Scientist: Which surface does the binder cover on this putative transcriptional regulator from Owenweeksia hongkongensis?

Colleague: A largely helical patch with adjoining loops, mixing hydrophobic and polar side chains. The structures are computed, and every verdict on binding comes from a prediction about the interface, not a measurement.

Scientist: The target sequence is MVRTGKIKALREQNEMTQEVLADFLNVSQPTYARMESGRQKLRVEQLFLLAHVFRVKPIELIDLSNVL

The starting antibody Fv is VH: EVQLQESGPGLAKPSQTLSLTCSVTGSSSFLDIWNWIRKFPGNKLEYMGYIFLPHYTFYNPSLKSQISITRDTSKNHYYLQLNSVTTEDTATYYCARGEDGSLGMDVWGTGTTVTVSS VL: DIVLTQSPASLPVSLGQRATISCRASKSLLRSGKNWLHWYQQKPGQPPKPLIYLASNLESGVPARFSGSGSGTDFTLNIHPVEEEDAATYYCQHSSDLPYTFGGGTKLEIK

A model of the two together, with the target as the first chain:
Amino acid sequence: MVRTGKIKALREQNEMTQEVLADFLNVSQPTYARMESGRQKLRVEQLFLLAHVFRVKPIELIDLSNVL
Amino acid sequence: EVQLQESGPGLAKPSQTLSLTCSVTGSSSFLDIWNWIRKFPGNKLEYMGYIFLPHYTFYNPSLKSQISITRDTSKNHYYLQLNSVTTEDTATYYCARGEDGSLGMDVWGTGTTVTVSS
Amino acid sequence: DIVLTQSPASLPVSLGQRATISCRASKSLLRSGKNWLHWYQQKPGQPPKPLIYLASNLESGVPARFSGSGSGTDFTLNIHPVEEEDAATYYCQHSSDLPYTFGGGTKLEIK
């Protein structure tokens, strides 16, 4: 569902640390690390915030292959 | 259509806390970003910060220790609080909606002028 | 903070001529394949009015005599032909990174 690999790639492309994104999401850095690795699910509002932070559309962070 | 209207005290004294309200009417999305901007007497514009959803804010580092942006979802109001003001905070204050996708500000309130003077 | 430098600060132009306003950024505004630069028109006593978003896209209801161009660090707003109603101050603004910043403004005057 969520493209966690894309999220990691975008974070690195924007030269951001996991700690910086954790601050944006109001979560701990270990919590963010679990979200980015796919071990913890992102809430929809967190996904939209990441899309704003990365300057991409929310749809770019979602895998729709099973729906299409 | 969305309309925004700011309101505030008009006058404030140095060291006071400035409190402004942005009243939003019309249809809005929970994904809208609500920004505050001010315009100084010299016609310079300064971005102050935003609120996104109930908990996510950004504050310009130049204002970090002074600024707070909050919302009241039941009234569809957005609030700007600026602590310990000085005469340098004299400005016209605007709220504006950030457009999804471009993050340009596509709807602005009419502005409220605040003069800070002894 | 990214600094936006507008030139000229004041631009007298005759009716029917071309007005060219420059906005230069201290850092590239190209991010995720887009130039995150916007233009606004502001007349006295009014809030800023959106004109152009993402460097070159006209906002709804904006006359075709307005156009935007540029990429990276150098951007231009063109008005041709200039009409009486175009007398205003024009601002560029970026949303490429936080905090957003504005240019210092360009006052267009009809001479």
């Amino acid at each position: 569902m969520v493209r966690t690999g894309k999220i990691k790639a975008l974070r690195e492309q924007n030269e951001m640390t996991q700690e910086v994104l954790a601050d944006f999401l109001n979560v701990s850095q270990p919590t963010y690390a679990r979200m980015e690795s796919g071990r913890q699910k992102l809430r929809v509002e967190q996904l939209f915030l990441l899309a704003h932070v990365f300057r991409v559309k929310p749809i770019e962070l979602i895998d729709l292959s099973n729906v299409l | 259509e969305v309309q925004l209207q700011e309101s505030g005290p008009g006058l404030a004294k140095p060291s006071q806390t400035l409190s402004l309200t942005c009243s939003v009417t019309g249809s809005s999305s929970f994904l809208d970003i609500w920004n505050w901007i001010r315009k100084f007497p010299g016609n310079k514009l300064e971005y102050m910060g935003y609120i996104f959803l109930p908990h996510y804010t950004f504050y310009n580092p130049s204002l970090k220790s002074q600024i707070s942006i909050t919302r009241d979802t039941s009234k569809n109001h957005y609030y700007l609080q600026l602590n310990s003001v000085t005469t340098e905070d004299t400005a016209t204050y605007y709220c504006a909606r950030g457009e999804d996708g471009s993050l340009g500000m596509d709807v602005w309130g009419t502005g409220t002028t605040v003069t800070v003077s002894s | 903070d990214i600094v936006l430098t507008q030139s000229p600060a004041s631009l007298p132009v005759s009716l029917g001529q071309r007005a060219t306003i420059s906005c230069r950024a201290s850092k590239s505004l190209l991010r995720s394949g887009k130039n995150w630069l916007h233009w606004y028109q502001q007349k006295p006593g009014q809030p800023p009015k959106p004109l152009i978003y993402l460097a070159s896209n006209l906002e709804s209801g904006v006359p075709a005599r307005f156009s935007g161009s540029g990429s990276g660090t150098d951007f231009t707003l063109n008005i041709h032909p200039v009409e009486e109603e175009d007398a205003a101050t024009y601002y560029c603004q970026h949303s490429s990174d936080l905090p957003y910043t504005f240019g210092g403004g360009t006052k267009l005057e009809i001479k």

Numbering runs sequentially along each chain, not by an antibody scheme. Binder residues are marked heavy or light, and unmarked ones are the target's.

What about heavy Y56F + light R31L + light D97Q? Heavy Y56 rests on L25, N26 and L49. Light R31 hydrogen-bonds to N14 and the V53 backbone and lies against the like-charged R55, which light D97 grazes.

Colleague: The mutant is predicted to be neutral, so the start remains our template, the best design so far. The pose shifts, heavy F56 meets F24 and L49, and light positions 31 and 32 lose their hydrogen bonds. Gains and losses may cancel.

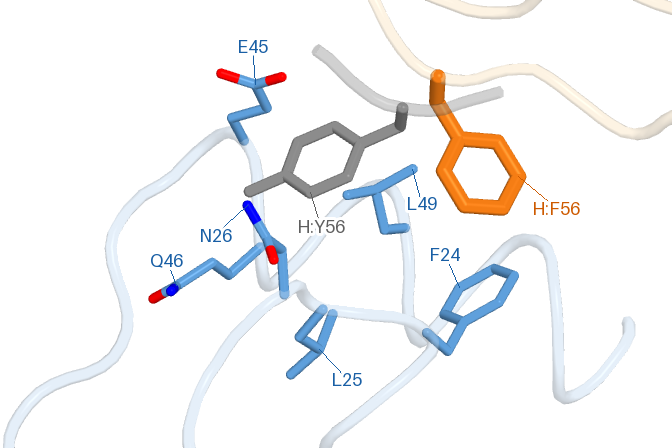
Heavy Y56F near L25, N26 and L49, with the old side chain gray, the new one orange and target residues blue. Dashes in these pictures mark polar contacts in a single prediction; the text counts only contacts that most of the models share.

Scientist: And heavy I33S + light S32N? Heavy I33 touches H52, while light S32 lies against R55 and bonds to the F54 and R55 backbones.

Colleague: The calculation has no preference, and the template stays. Heavy S33 loses H52 and light N32 keeps only the F54 bond, losses that seem tolerable here.

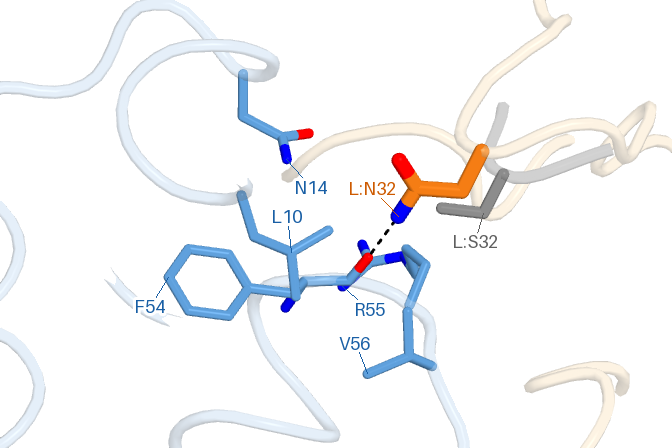
Light S32N beside F54 and R55.

Scientist: What of heavy H55S + heavy Y56F, in CDR-H2? Heavy H55 makes a backbone hydrogen bond to N26, and heavy Y56 covers L25, N26 and L49.

Colleague: This mutant is more likely to bind, by the model, and becomes the template. Heavy S55 only brushes N26, while heavy F56 nestles against L25, E45, Q46 and L49. Dropping the hydroxyl may let the ring settle better by the leucines, though the credit belongs to the pair.

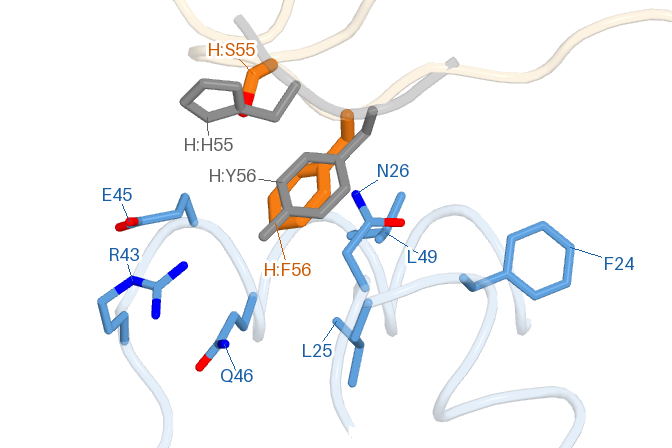
Heavy H55S + heavy Y56F near L25, N26, E45, Q46 and L49.

Scientist: Heavy I33 sits against H52, and heavy F52 against F48, L49 and H52. How does heavy I33R + heavy F52L fare?

Colleague: It is strongly disfavored by the calculation, which finds no reliable pose. A long charged side chain and a lost ring could each disturb this hydrophobic contact.

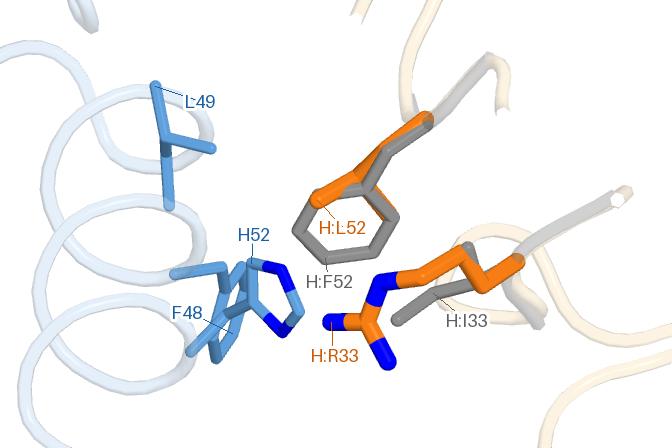
Heavy I33R + heavy F52L laid onto the earlier pose, with F48, L49 and H52.

Scientist: Take heavy L53H + heavy L103M. Heavy L53 contacts E45 and F48, and heavy L103, in CDR-H3, contacts H52 and R55.

Colleague: The pair is predicted to be highly deleterious, and its placement is uncertain. Histidine is more polar than leucine and methionine more flexible, so either might loosen the fit.

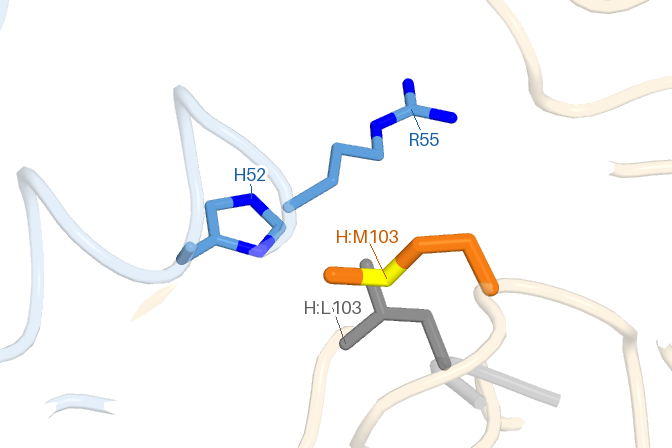
Heavy L103M beside H52 and R55.

Scientist: What about heavy Y50F + heavy L103W + light S95R? Heavy Y50 touches and hydrogen-bonds to H52, heavy L103 spans H52 and R55, and the light S95 backbone bonds to R55.

Colleague: By the model, it is far less likely to bind, and no convincing pose emerges. The lost hydroxyl, the bulky tryptophan and a positive charge near R55 are all plausible causes.

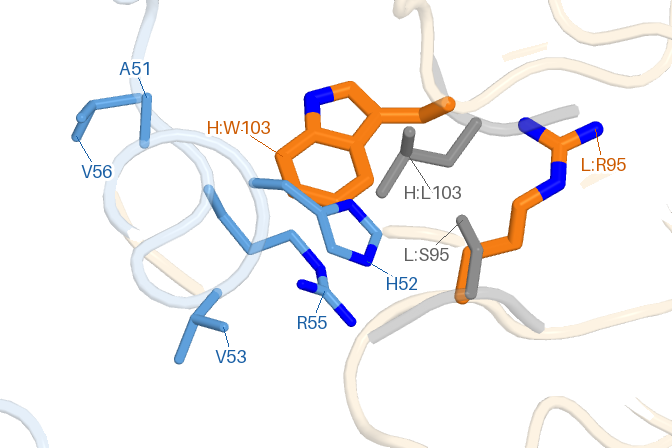
Heavy L103W + light S95R laid onto the earlier pose, near H52 and R55.

Scientist: Neither old residue in heavy D100F + heavy M105L steadily touches the target. What happens?

Colleague: The calculation favors this mutant, making it the template. Heavy F100 reaches P58, while heavy L105 makes no lasting contact. An aromatic ring against proline probably extends the hydrophobic interface, although an internal effect of the leucine remains possible.

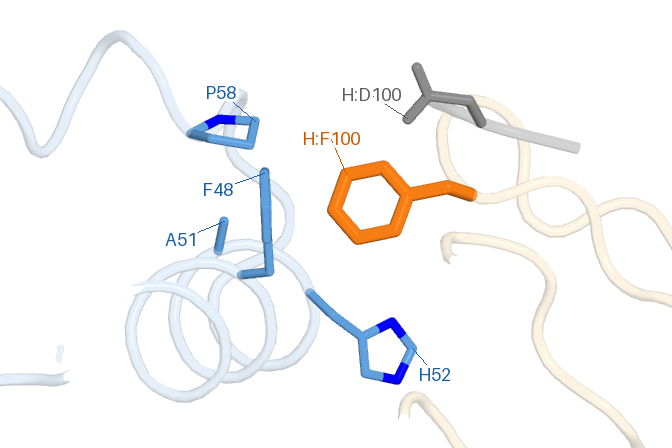
Heavy D100F near F48, A51, H52 and P58.

Scientist: And heavy F52V + heavy L103K? Heavy F52 lies on F48 and L49, and heavy L103 on H52 and R55.

Colleague: It is predicted to be severely deleterious, with no trustworthy pose. Valine may leave a gap, and lysine may be repelled by R55.

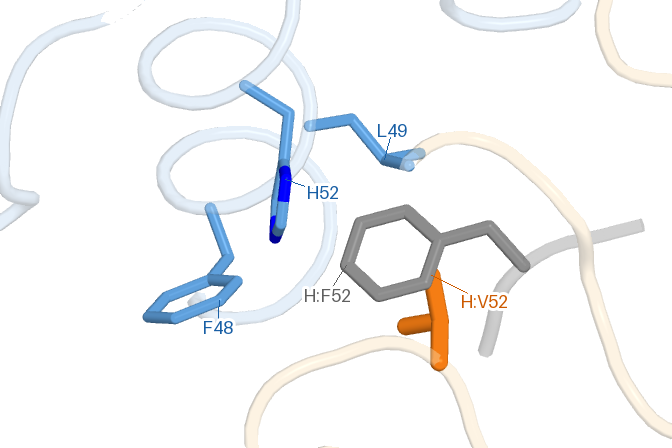
Heavy F52V beside F48, L49 and H52.

Scientist: How about heavy S28G + heavy P54G + heavy G98A? None of those residues holds a steady target contact in the template.

Colleague: The combination is predicted to be beneficial and is carried forward. The new residues make no steady contact either, but heavy F100 now also meets A51. Altered loop flexibility might help seat that ring, though the contacts single out no edit.

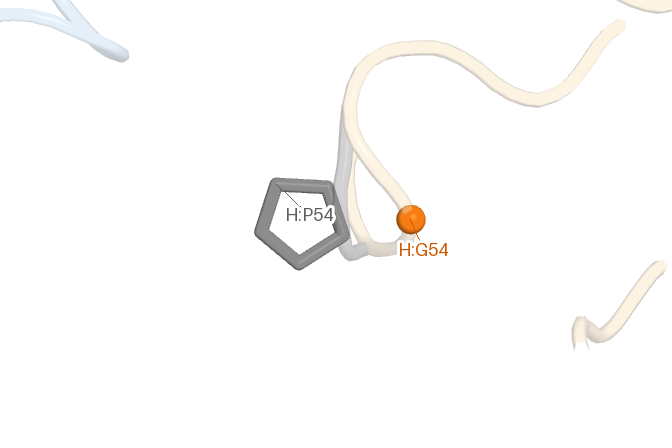
Heavy P54G, with no target residue near enough to draw.

Scientist: Consider heavy F30I + heavy L103F + light R31K. Heavy F30 leans on F48, and heavy L103 on H52 and R55. Light R31 touches R55 and bonds to N14 and the V53 backbone.

Colleague: The model rates it much less likely to bind. Heavy I30 loses F48, heavy F103 keeps only R55, and light K31 drops the V53 bond. Each swap preserves the general chemistry, which suggests that shape matters too.

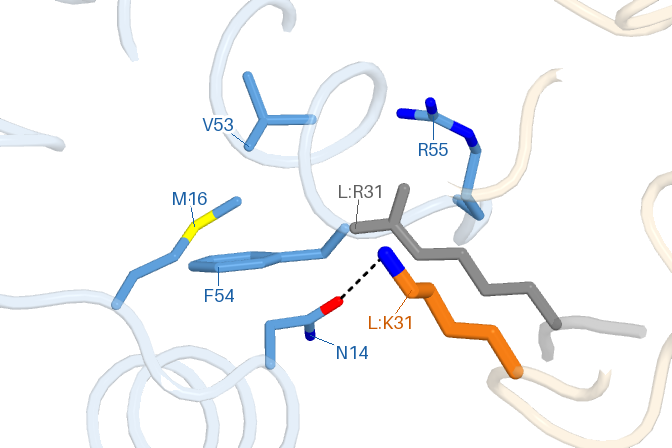
Light R31K near N14, V53 and R55.

Scientist: What of light S32T + light S95L? Light S32 bonds to the F54 and R55 backbones, and light S95 bonds to R55 through its own backbone.

Colleague: That mutant is disfavored by the calculation. Light L95 retains its bond, but light T32 merely skims F54 and R55. Threonine's branching may hinder the approach, or the leucine may crowd its neighbors.

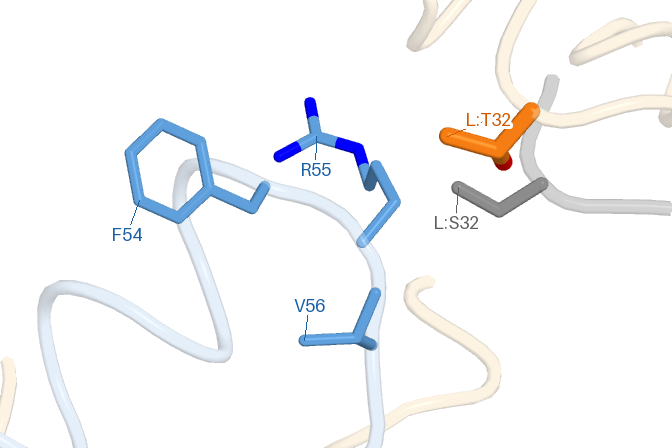
Light S32T beside F54, R55 and V56.

Scientist: Heavy S55 grazes N26, and light D97 grazes R55. What does heavy S55H + light D97T do?

Colleague: It makes binding much less likely, by the model. Neither new residue has a steady contact, and heavy Y50 loses its bond to H52. Removing a negative charge near R55 may contribute, but such faint contacts hardly explain the size of the drop.

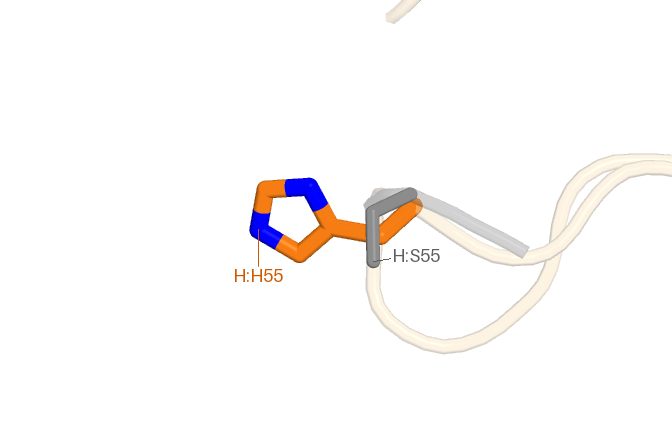
Heavy S55H with the old binder laid onto the new pose, and no target residue near enough to draw.

Scientist: And heavy S55H + light Y100E? Again heavy S55 brushes N26, while light Y100 brushes H52 and R55.

Colleague: This pairing is predicted to be neutral, leaving the template in place. Heavy H55 bonds to N26 and E45, perhaps offsetting the lost bond from heavy Y50 to H52, and light E100 has no steady contact. So the histidine alone seems insufficient to explain the previous drop.

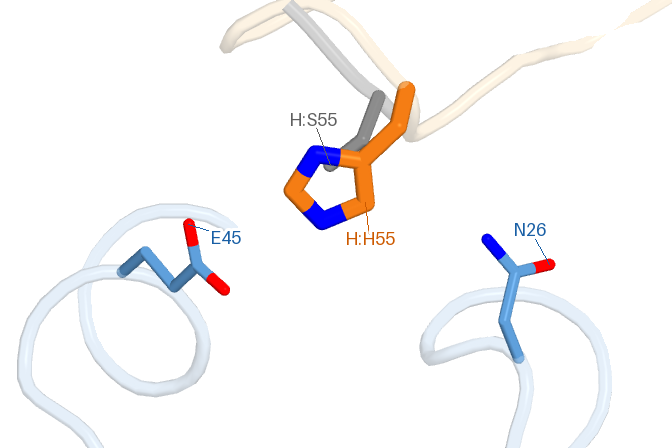
Heavy S55H beside N26 and E45.

Scientist: What about heavy I33T + heavy L103G + light D97G? Heavy I33 and heavy L103 both contact H52, and the latter also contacts R55, which light D97 just reaches.

Colleague: The calculation strongly disfavors it. Heavy T33 scarcely reaches H52, heavy G103 loses its contacts, and light S32 lets go of R55. The smaller side chains probably leave H52 and R55 poorly enclosed.

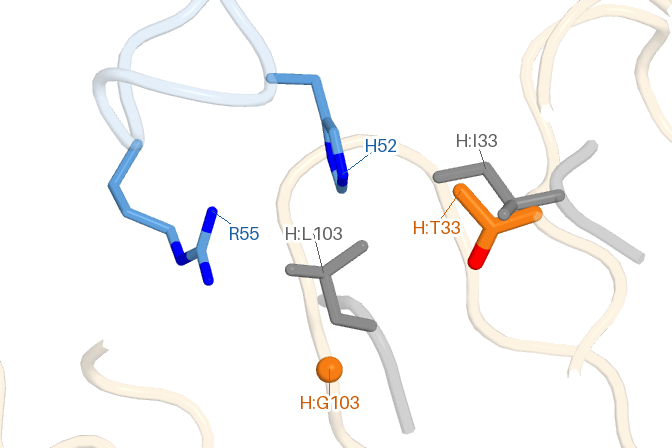
Heavy I33T + heavy L103G near H52 and R55.

Scientist: How does heavy Y50I + light D97Y fare? Heavy Y50 presses on H52 and bonds to it, and light D97 skims R55.

Colleague: It is far less likely to bind, by the model, which cannot place it with confidence. Isoleucine offers H52 neither a ring nor a hydrogen bond, though the lost charge or added bulk at light 97 could also matter.

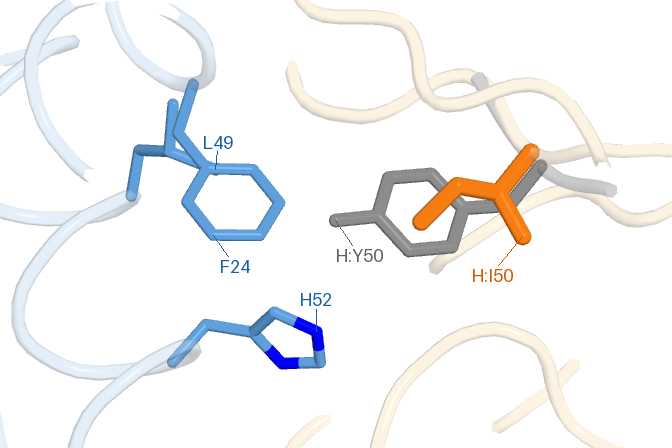
Heavy Y50I near F24, L49 and H52.

Scientist: Take heavy I33E + heavy F56Y. Heavy I33 touches H52, and heavy F56 touches L25, E45, Q46 and L49.

Colleague: These edits together are predicted to be deleterious. Heavy E33 bonds to H52, but heavy Y50 loses its own bond there and heavy L103 its contact. Heavy Y56 trades E45 and Q46 for N26. The new polar groups seem to displace better interactions.

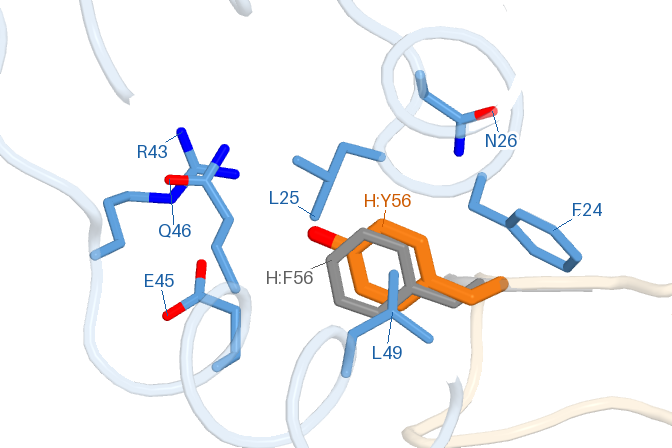
Heavy F56Y near L25, N26, E45, Q46 and L49.

Scientist: And heavy I33N + heavy S55L + light S95Y? Heavy I33 meets H52, heavy S55 grazes N26, and the light S95 backbone bonds to R55.

Colleague: The mutant is heavily disfavored by the calculation. Heavy N33 bonds to H52, heavy L55 meets E45, and light Y95 adds packing on R55. Yet heavy Y50 and heavy L103 both lose H52, which may outweigh those gains.

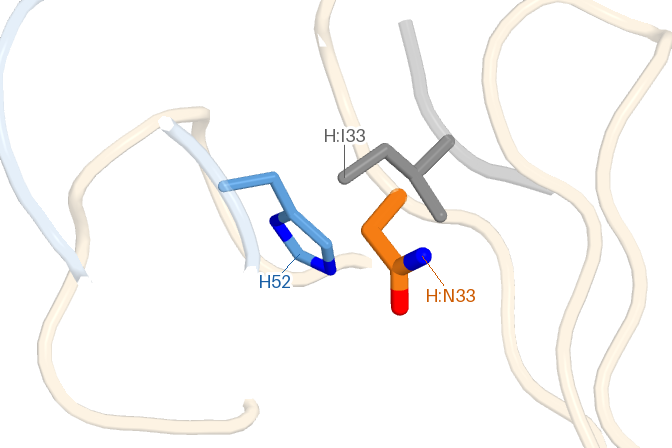
Heavy I33N beside H52.

Scientist: What of heavy Y50H + heavy F52V + heavy L103I? Heavy Y50 touches and bonds to H52, heavy F52 covers F48 and L49, and heavy L103 spans H52 and R55.

Colleague: By the model, it is less likely to bind. Heavy H50 keeps the bond but not the packing, heavy V52 only skims L49 and H52, and heavy I103 keeps just R55. Heavy L53 and heavy F58 move onto the hydrophobic patch, perhaps compensating in part.

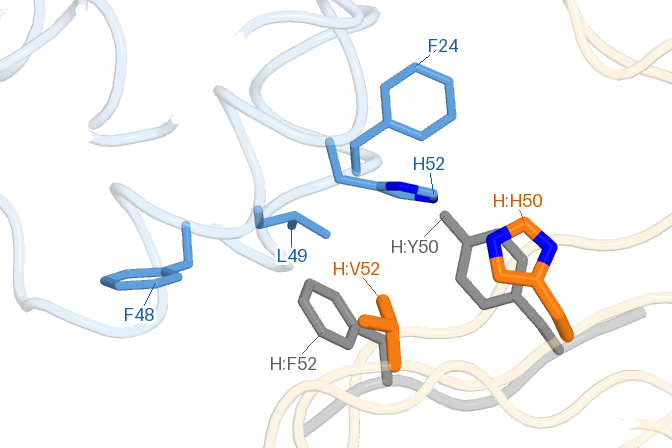
Heavy Y50H + heavy F52V near F48, L49 and H52.

Scientist: Which design comes out best overall?

Colleague: The template carrying heavy S28G + P54G + H55S + Y56F + G98A + D100F + M105L, with the light chain unchanged. It is far more likely to bind than the start, by the model, though confidence in its interface is moderate.

Its sequence is VH: EVQLQESGPGLAKPSQTLSLTCSVTGSGSFLDIWNWIRKFPGNKLEYMGYIFLGSFTFYNPSLKSQISITRDTSKNHYYLQLNSVTTEDTATYYCARAEFGSLGLDVWGTGTTVTVSS VL: DIVLTQSPASLPVSLGQRATISCRASKSLLRSGKNWLHWYQQKPGQPPKPLIYLASNLESGVPARFSGSGSGTDFTLNIHPVEEEDAATYYCQHSSDLPYTFGGGTKLEIK

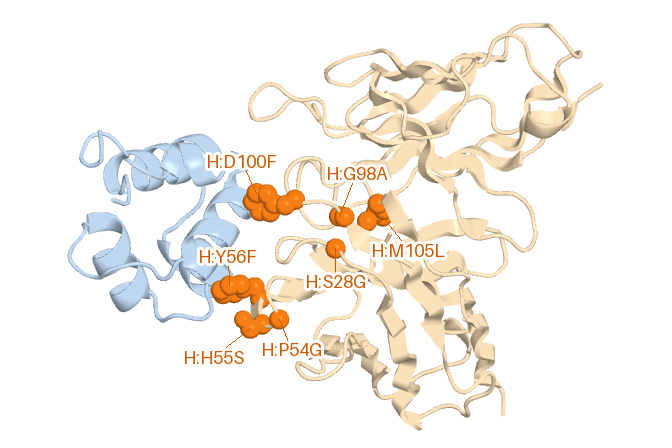
The final complex, with the target pale blue, the binder pale orange and the changed side chains as orange spheres.

Scientist: So what does this target want from a binder?

Colleague: The predictions favor hydrophobic cover for L25, F48 and L49, from heavy F30, L31, F52 and F56, and a ring at heavy 100 reaching A51 and P58. At H52 they favor heavy Y50's ring and hydroxyl, flanked by heavy I33 and heavy L103. Around R55 they favor retaining light W36 and the hydrogen bonds of light R31, S32 and S95.

They argue against shrinking heavy F52, replacing heavy Y50 or heavy L103, adding positive charge beside R55, and gaining a bond to H52 at the cost of its packing. Because the edits come in groups, each single-position preference remains an inference.